Scientist: The protein component of ribonuclease P from a Flavobacteriaceae bacterium offers a largely helical surface where greasy side chains lie among charged ones. How does a nanobody cover the former without stranding the latter?

Target: MSVILSSNNKLKSAKTIDLLFSKGKYLKVPGFSLVYLKQQKKNPCGLCVGFSVGKKNQALAVNRNKTKRLMRESFRLCSGAVLNSKKTYYNLMFLCLESNPPSFSVVSDKIKSLLLSFAEAIKND

Starting nanobody: QVQLVESGGGLVQAGGSLRLSCTASGRTSGIFLMAWFRQAPGKEREFLATVNLEDDSTYYMDSVKGRFTISRDKGKNTVYLQMDSLKPEDTAVYYCTASDPDNEDYSYWGQGTQVTVSS

The predicted pose of the binder on its target:
């Protein structure tokens, strides 16, 4: 059993994040988005994933950190079943646009929905 | 340093019920999320259900929603999985997990408990 969200799978580079937001493709559900971009240089671990909540959306850092933690754990729980073992070479950023931290069940549902859409979008790569 | 011990597995006929327990011990302060997975022979581990220990909110995968119920006992560091309307395809080793409060990249896992559903 692998934990997909390891330190090797985290988005870390500011340049990589800037490229992701400037050139990435967006998938959207109410209150949440996923931006993704195929890696130019393949990371040996495959996916690189990040989680973001804007200060304009949630002003308090404690709330942003709580929301990011919920998104991260939802991804960890759901991603294996949805991505079905195929190694993919993408940079991903999950965005929460809600003004208050959503409940864990809402976050999990939205992350699962975005993951399903992502898997379908890259199905023939 | 957290240890998770699952119990309550066994043999049951289709349509029956079982209740699994998972007890956490050791440095349990700060654990915020506990979950159940299962692994059938030759298949990948499958996430089933989770409970957020900070607010008791739950989330279920569609394969078990309506049949399985996750709950917890605040006083005993114990999480339960009530499994009703069991089917032969529910046969698997069931694992409990807990998120590490000090290392966001790590989850603790129990050794698992076998559930076998006969037709």
């Amino acid at each position: 059993m692998s934990v997909i969200l390891s330190s090797n799978n985290k988005l870390k580079s500011a340049k990589t994040i800037d490229l992701l937001f400037s050139k990435g493709k967006y998938l959207k559900v109410p209150g949440f988005s996923l931006v993704y971009l195929k890696q130019q240089k393949k990371n040996p671990c495959g996916l690189c994933v990040g989680f973001s909540v804007g200060k304009k959306n949630q002003a308090l850092a404690v709330n942003r950190n709580k929301t990011k933690r919920l998104m991260r754990e939802s991804f960890r729980l759901c991603s294996g079943a949805v991505l079905n073992s195929k190694k993919t070479y993408y940079n991903l950023m999950f965005l929460c646009l809600e003004s208050n931290p959503p409940s864990f069940s809402v976050v999990s549902d939205k992350i699962k929905s975005l993951l399903l859409s992502f898997a379908e979008a890259i199905k023939n790569d | 340093q957290v240890q998770l011990v699952e119990s309550g597995g066994g043999l049951v006929q289709a349509g029956g019920s079982l209740r699994l327990s998972c007890t956490a011990s050791g440095r349990t302060s700060g654990i915020f999320l506990m979950a159940w997975f299962r692994q059938a022979p030759g298949k990948e581990r499958e996430f089933l259900a989770t409970v957020n220990l900070e607010d008791d909110s739950t989330y279920y995968m569609d394969s078990v929603k309506g049949r399985f119920t996750i709950s917890r006992d605040k006083g005993k560091n114990t999480v339960y999985l009530q499994m009703d309307s069991l089917k032969p395809e529910d046969t698997a080793v069931y694992y409990c997990t807990a998120s590490d409060p000090d290392n966001e990249d790590y989850s603790y896992w129990g050794q698992g408990t076998q559930v076998t559903v006969s037709s």

Colleague: Mutations let us explore that, though every structure and outcome here comes from a prediction model's judgment of the interface, with no experiment behind it. Numbering is sequential along each chain, without an antibody scheme.

Scientist: What about N52G and Y59L in CDR2, with D105G in CDR3?

Colleague: N52 rests on target F104, and Y59 lies along target S105, S108 and D109, hydrogen bonding to the last. Binder D105 pairs with target K10. Predicted affinity falls sharply, and the model cannot place the nanobody reliably. Several contacts are disturbed together, so no single mutation takes the blame.

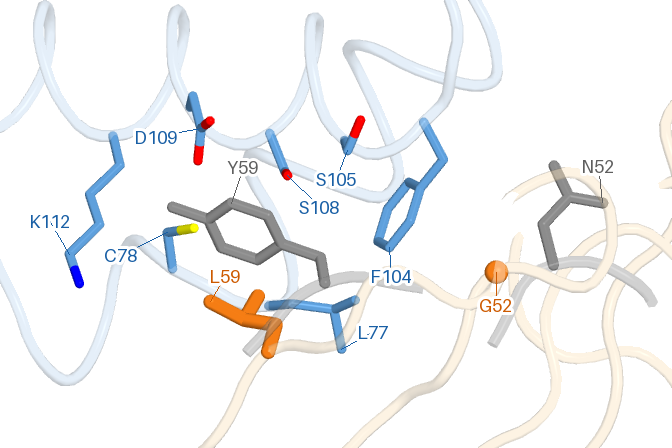
Y59L and N52G near target F104, S108 and D109, with old side chains gray, new ones orange and target residues blue. These views use one predicted model apiece and draw its polar contacts as dashes; a bond that most other predictions lack is treated as absent in the text.

Scientist: And N52S with E104D?

Colleague: N52 again contacts target F104, while binder E104, in CDR3, forms salt bridges with target K10 and R72. This candidate is a poorer predicted binder, with an uncertain pose. The shorter aspartate might not reach those partners, but the two mutations are confounded.

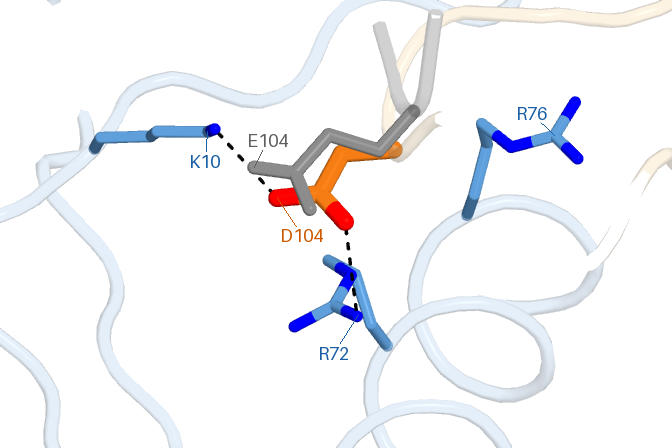
E104D beside target K10, R72 and R76.

Scientist: Suppose we combine G30S and L33I in CDR1 with Y106G in CDR3?

Colleague: G30 has no stable contact, L33 meets target F104, and Y106 grazes target R76. The candidate comes out ahead in the prediction and becomes the incumbent. I33 touches target E73 as well as F104, and binder Y59 gains a hydrogen bond to target K112, although binder E104 loses target R72. Isoleucine's branching may fit better, but none of these mutations is isolated.

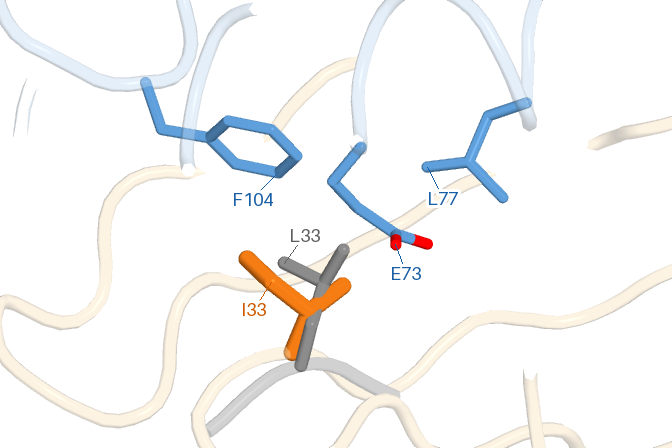
L33I near target E73, L77 and F104.

Scientist: What does E104H do on that background?

Colleague: The glutamate pairs with target K10. Predicted affinity is essentially unchanged, so the incumbent stays. Histidine only brushes target S6, S7 and K10, suggesting that the salt bridge contributes little here.

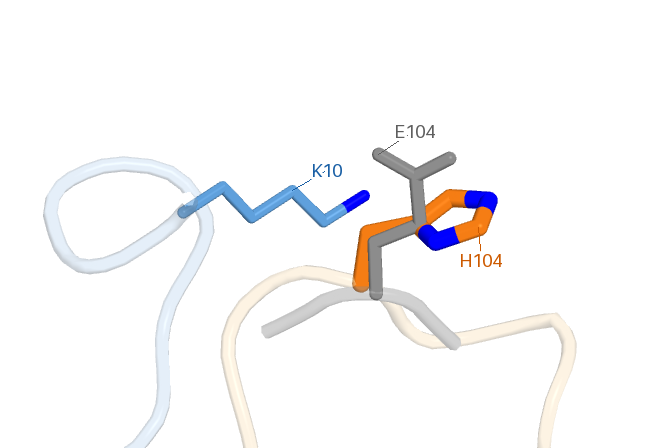
E104H beside target K10.

Scientist: How about T50R, Y59I and P101Q?

Colleague: T50, in CDR2, contacts target L77 and F104. Y59 spans target S105 to K112, and P101, in CDR3, leans on target R69. The result is far inferior by the score, with no dependable pose. Arginine could be awkward against a hydrophobic patch, though either companion might also contribute.

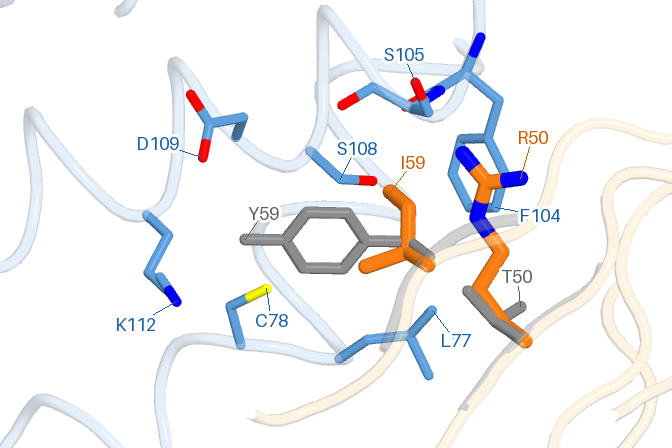
Y59I and T50R overlaid on the earlier pose, near target L77, F104 and K112.

Scientist: And T50I alone?

Colleague: It replaces the threonine against target L77 and F104. Predicted affinity is much lower, and the binding arrangement becomes uncertain. Hydrophobic neighbors evidently don't guarantee a welcome for isoleucine; space may be tight, or the hydroxyl may matter.

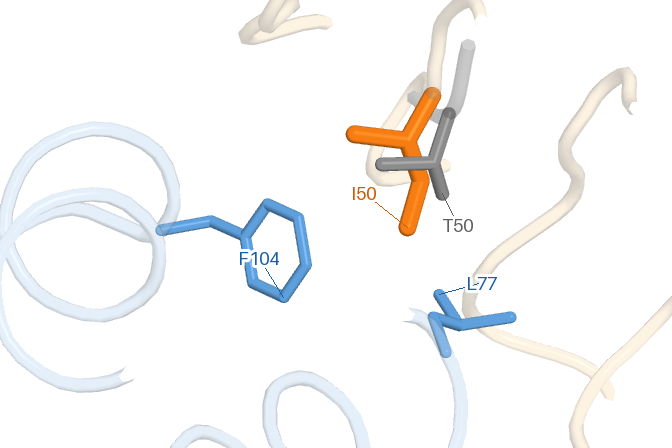
T50I beside target L77 and F104.

Scientist: What happens with N52W, T58N and G106Y?

Colleague: N52 sits against target F104, T58 in CDR2 skims target S105, and G106 skims target R76. This candidate comes out far behind in the prediction, without a trustworthy pose. Tryptophan may crowd target F104, but its effect cannot be separated from the others.

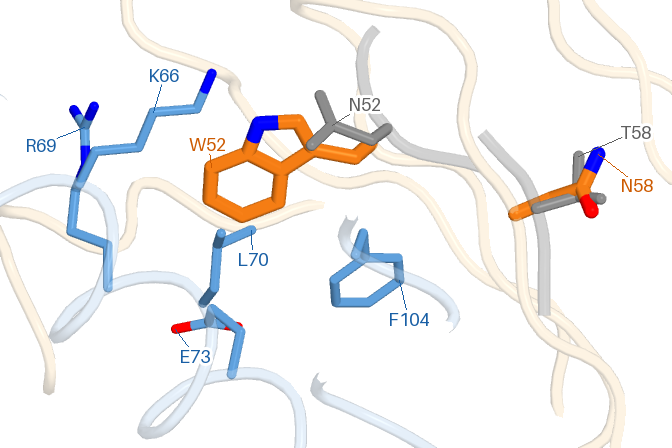
N52W and T58N, with target R69, L70, E73 and F104.

Scientist: What about leucines, T50L and N52L?

Colleague: Both original residues touch target F104, and T50 also meets target L77. It is a much poorer predicted binder, which the model cannot dock with confidence. As with T50I, I suspect that extra hydrocarbon does not fit.

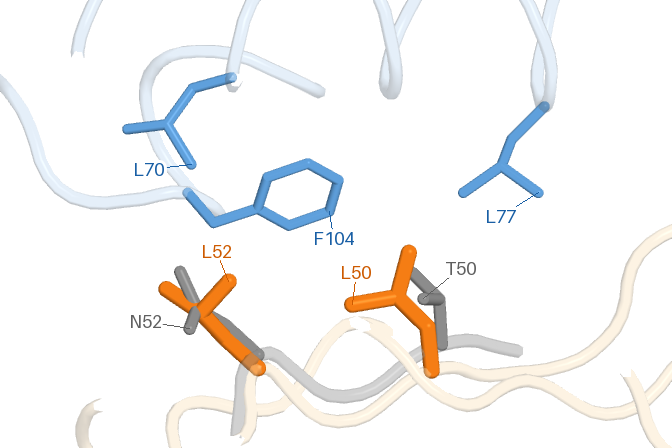
T50L and N52L near target L70, L77 and F104.

Scientist: And arginines, N52R and Y59R?

Colleague: N52 contacts target F104, while Y59 hydrogen bonds to target K112. Predicted affinity drops steeply, and no convincing pose emerges. Long, positive side chains may be poorly suited to a target already rich in lysine and arginine.

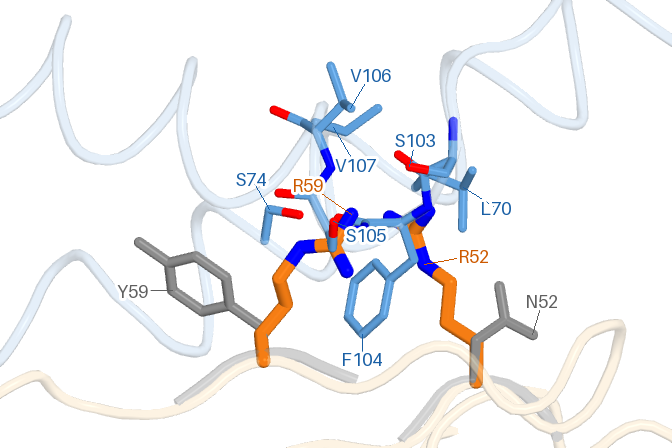
Y59R and N52R overlaid on the earlier pose, near target L70, F104 and S105.

Scientist: How does N52S fare by itself?

Colleague: It shortens the residue facing target F104. Predicted affinity rises greatly, making this the incumbent. Serine keeps that contact, binder D55 and S57 gain hydrogen bonds to the backbone of target F104 and S105 respectively, and binder F32 reaches target L70. Binder Y59 loses its hydrogen bond to target K112. The smaller residue probably lets CDR2 settle closer. Its earlier setback alongside E104D may reflect that partner or the different background.

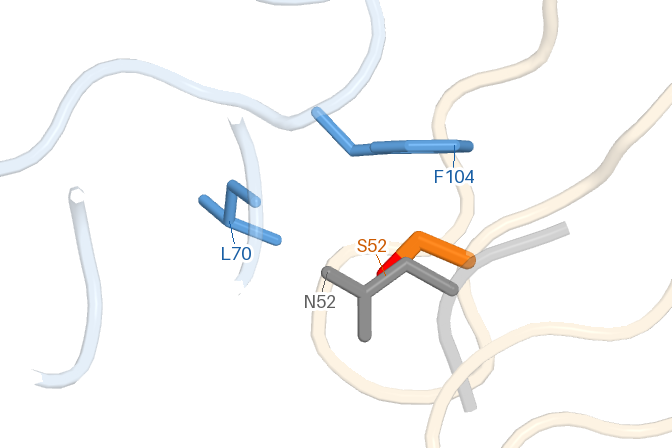
N52S beside target L70 and F104.

Scientist: What about D55L in the same loop?

Colleague: D55 touches target S103 and hydrogen bonds to the backbone of target F104. The candidate is markedly inferior by the score, and its placement is unreliable. Leucine's side chain cannot hydrogen bond, which plausibly removes an anchor.

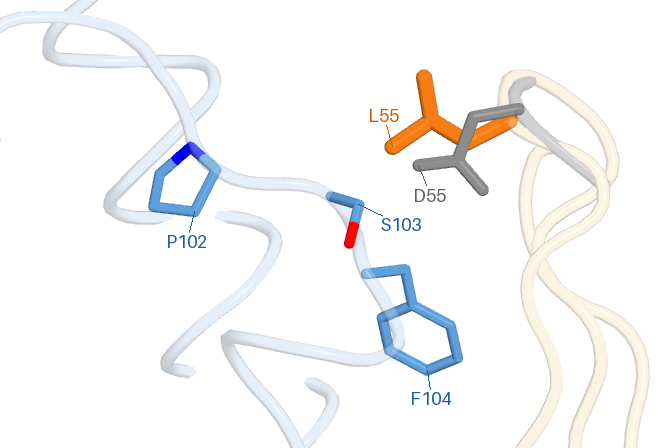
D55L overlaid on the earlier pose, near target P102, S103 and F104.

Scientist: And Y59F with S107L?

Colleague: Y59 lies on target S108, D109 and K112, while S107, in CDR3, hydrogen bonds to target R76. This is a better predicted binder, and both mutations join the incumbent. F59 preserves the ring's contacts, and L107 nestles against target R76 and L77. Leucine may extend the hydrophobic cover while the tyrosine hydroxyl is dispensable, but credit belongs to the pair.

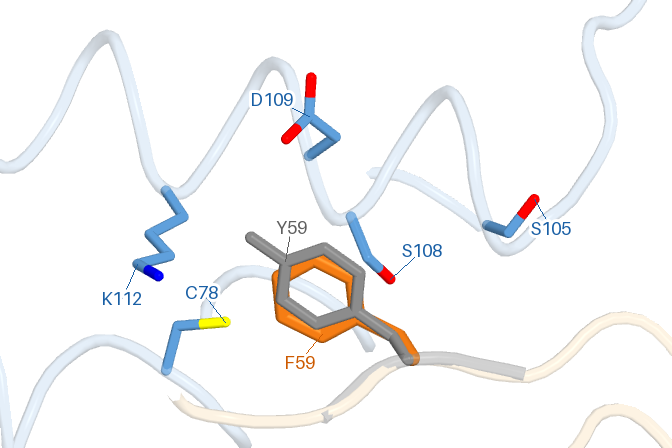
Y59F near target S108, D109 and K112.

Scientist: What do S52F and T97V give?

Colleague: S52 abuts target F104; T97, in CDR3, has no persistent contact. Predicted affinity is far lower. F52 reaches target L70 as well as F104, and V97 stays out of contact. Binder D55 and S57 lose their hydrogen bonds to the target backbone. The ring probably props CDR2 away, although T97V could contribute.

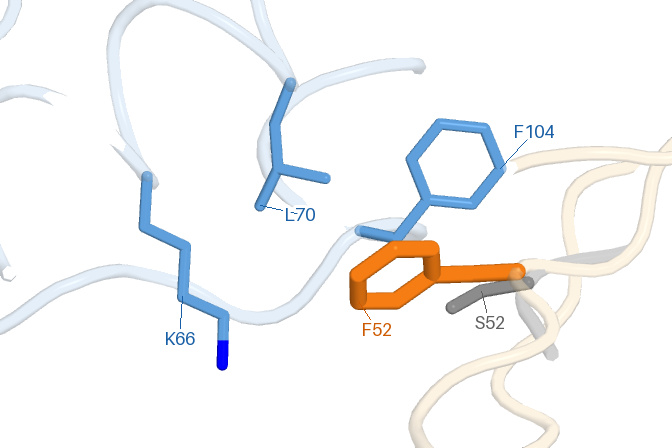
S52F near target K66, L70 and F104.

Scientist: How about A35I, at the end of CDR1?

Colleague: Alanine scarcely reaches target L77. The candidate comes out well behind in the prediction. Isoleucine does press on L77, and binder F59 picks up target C78, but framework F47 loses C78 and framework M61 loses target K112. The added bulk seems to displace neighboring contacts.

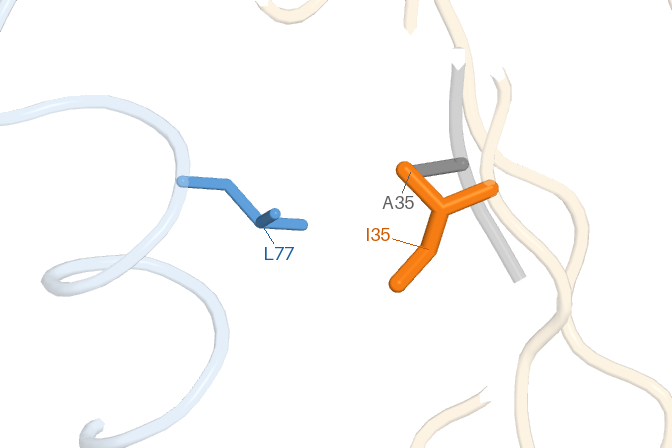
A35I beside target L77.

Scientist: And I33L, D55N and F59W together?

Colleague: I33 contacts target E73 and F104, D55 bonds to the target backbone, and F59 covers target S108, D109 and K112. Predicted affinity falls a long way. L33 keeps its partners and W59 hydrogen bonds to target D109, but N55 loses steady contact, binder S52 leaves target F104, and binder S57 loses its backbone bond. CDR2 appears to loosen, though which mutation causes this is unresolved.

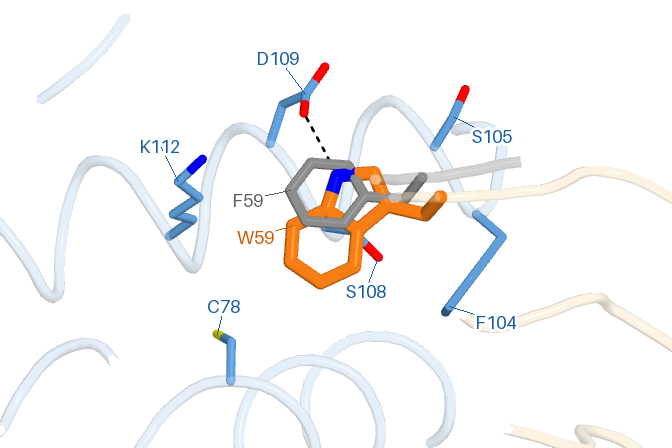
F59W near target C78, S108, D109 and K112.

Scientist: What about S57R with G106A?

Colleague: S57 hydrogen bonds to the backbone of target S105, and G106 grazes target R76. This is a far poorer predicted binder. R57 forms a salt bridge with target D109 and a hydrogen bond with target S108, while A106 still only brushes R76. The pose shifts, and framework F37 and F47 lose target L77 and C78 respectively. The new charge pair seemingly cannot repay the disrupted packing.

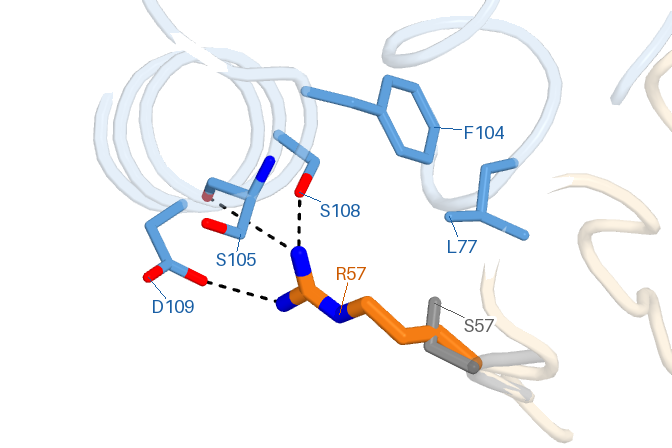
S57R near target S105, S108 and D109, with the old binder overlaid on the new pose.

Scientist: Which design stands highest overall?

Colleague: The incumbent carrying G30S, L33I, N52S, Y59F, Y106G and S107L. Its predicted affinity is far higher than the starting nanobody's, and its interface is modelled with confidence.

Final nanobody: QVQLVESGGGLVQAGGSLRLSCTASGRTSSIFIMAWFRQAPGKEREFLATVSLEDDSTFYMDSVKGRFTISRDKGKNTVYLQMDSLKPEDTAVYYCTASDPDNEDGLYWGQGTQVTVSS

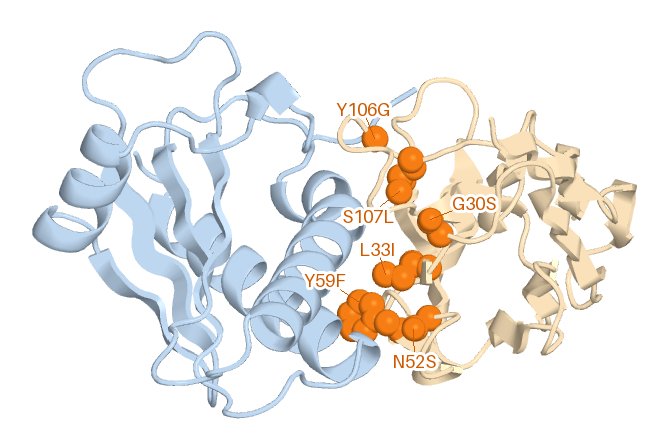
The final complex, with the target pale blue, the binder pale orange and side chains that differ from the start as orange spheres.

Scientist: So what does this target want from a binder?

Colleague: The predictions favor a close-fitting, largely hydrophobic cover over target L70, L77, C78 and F104, supplied by binder F32, I33, F37, F47 and L107. Within it they favor modest side chains at binder A35, T50 and especially S52. At the rim, binder D55 and S57 provide short polar groups for the target backbone, F59 lays a ring across target S108, D109 and K112, and D62 pairs with K112. Binder E104's charge appears optional. Avoid extra bulk at binder positions 35, 50 and 52, and avoid trading the CDR2 backbone hydrogen bonds for more hydrocarbon or a new salt bridge.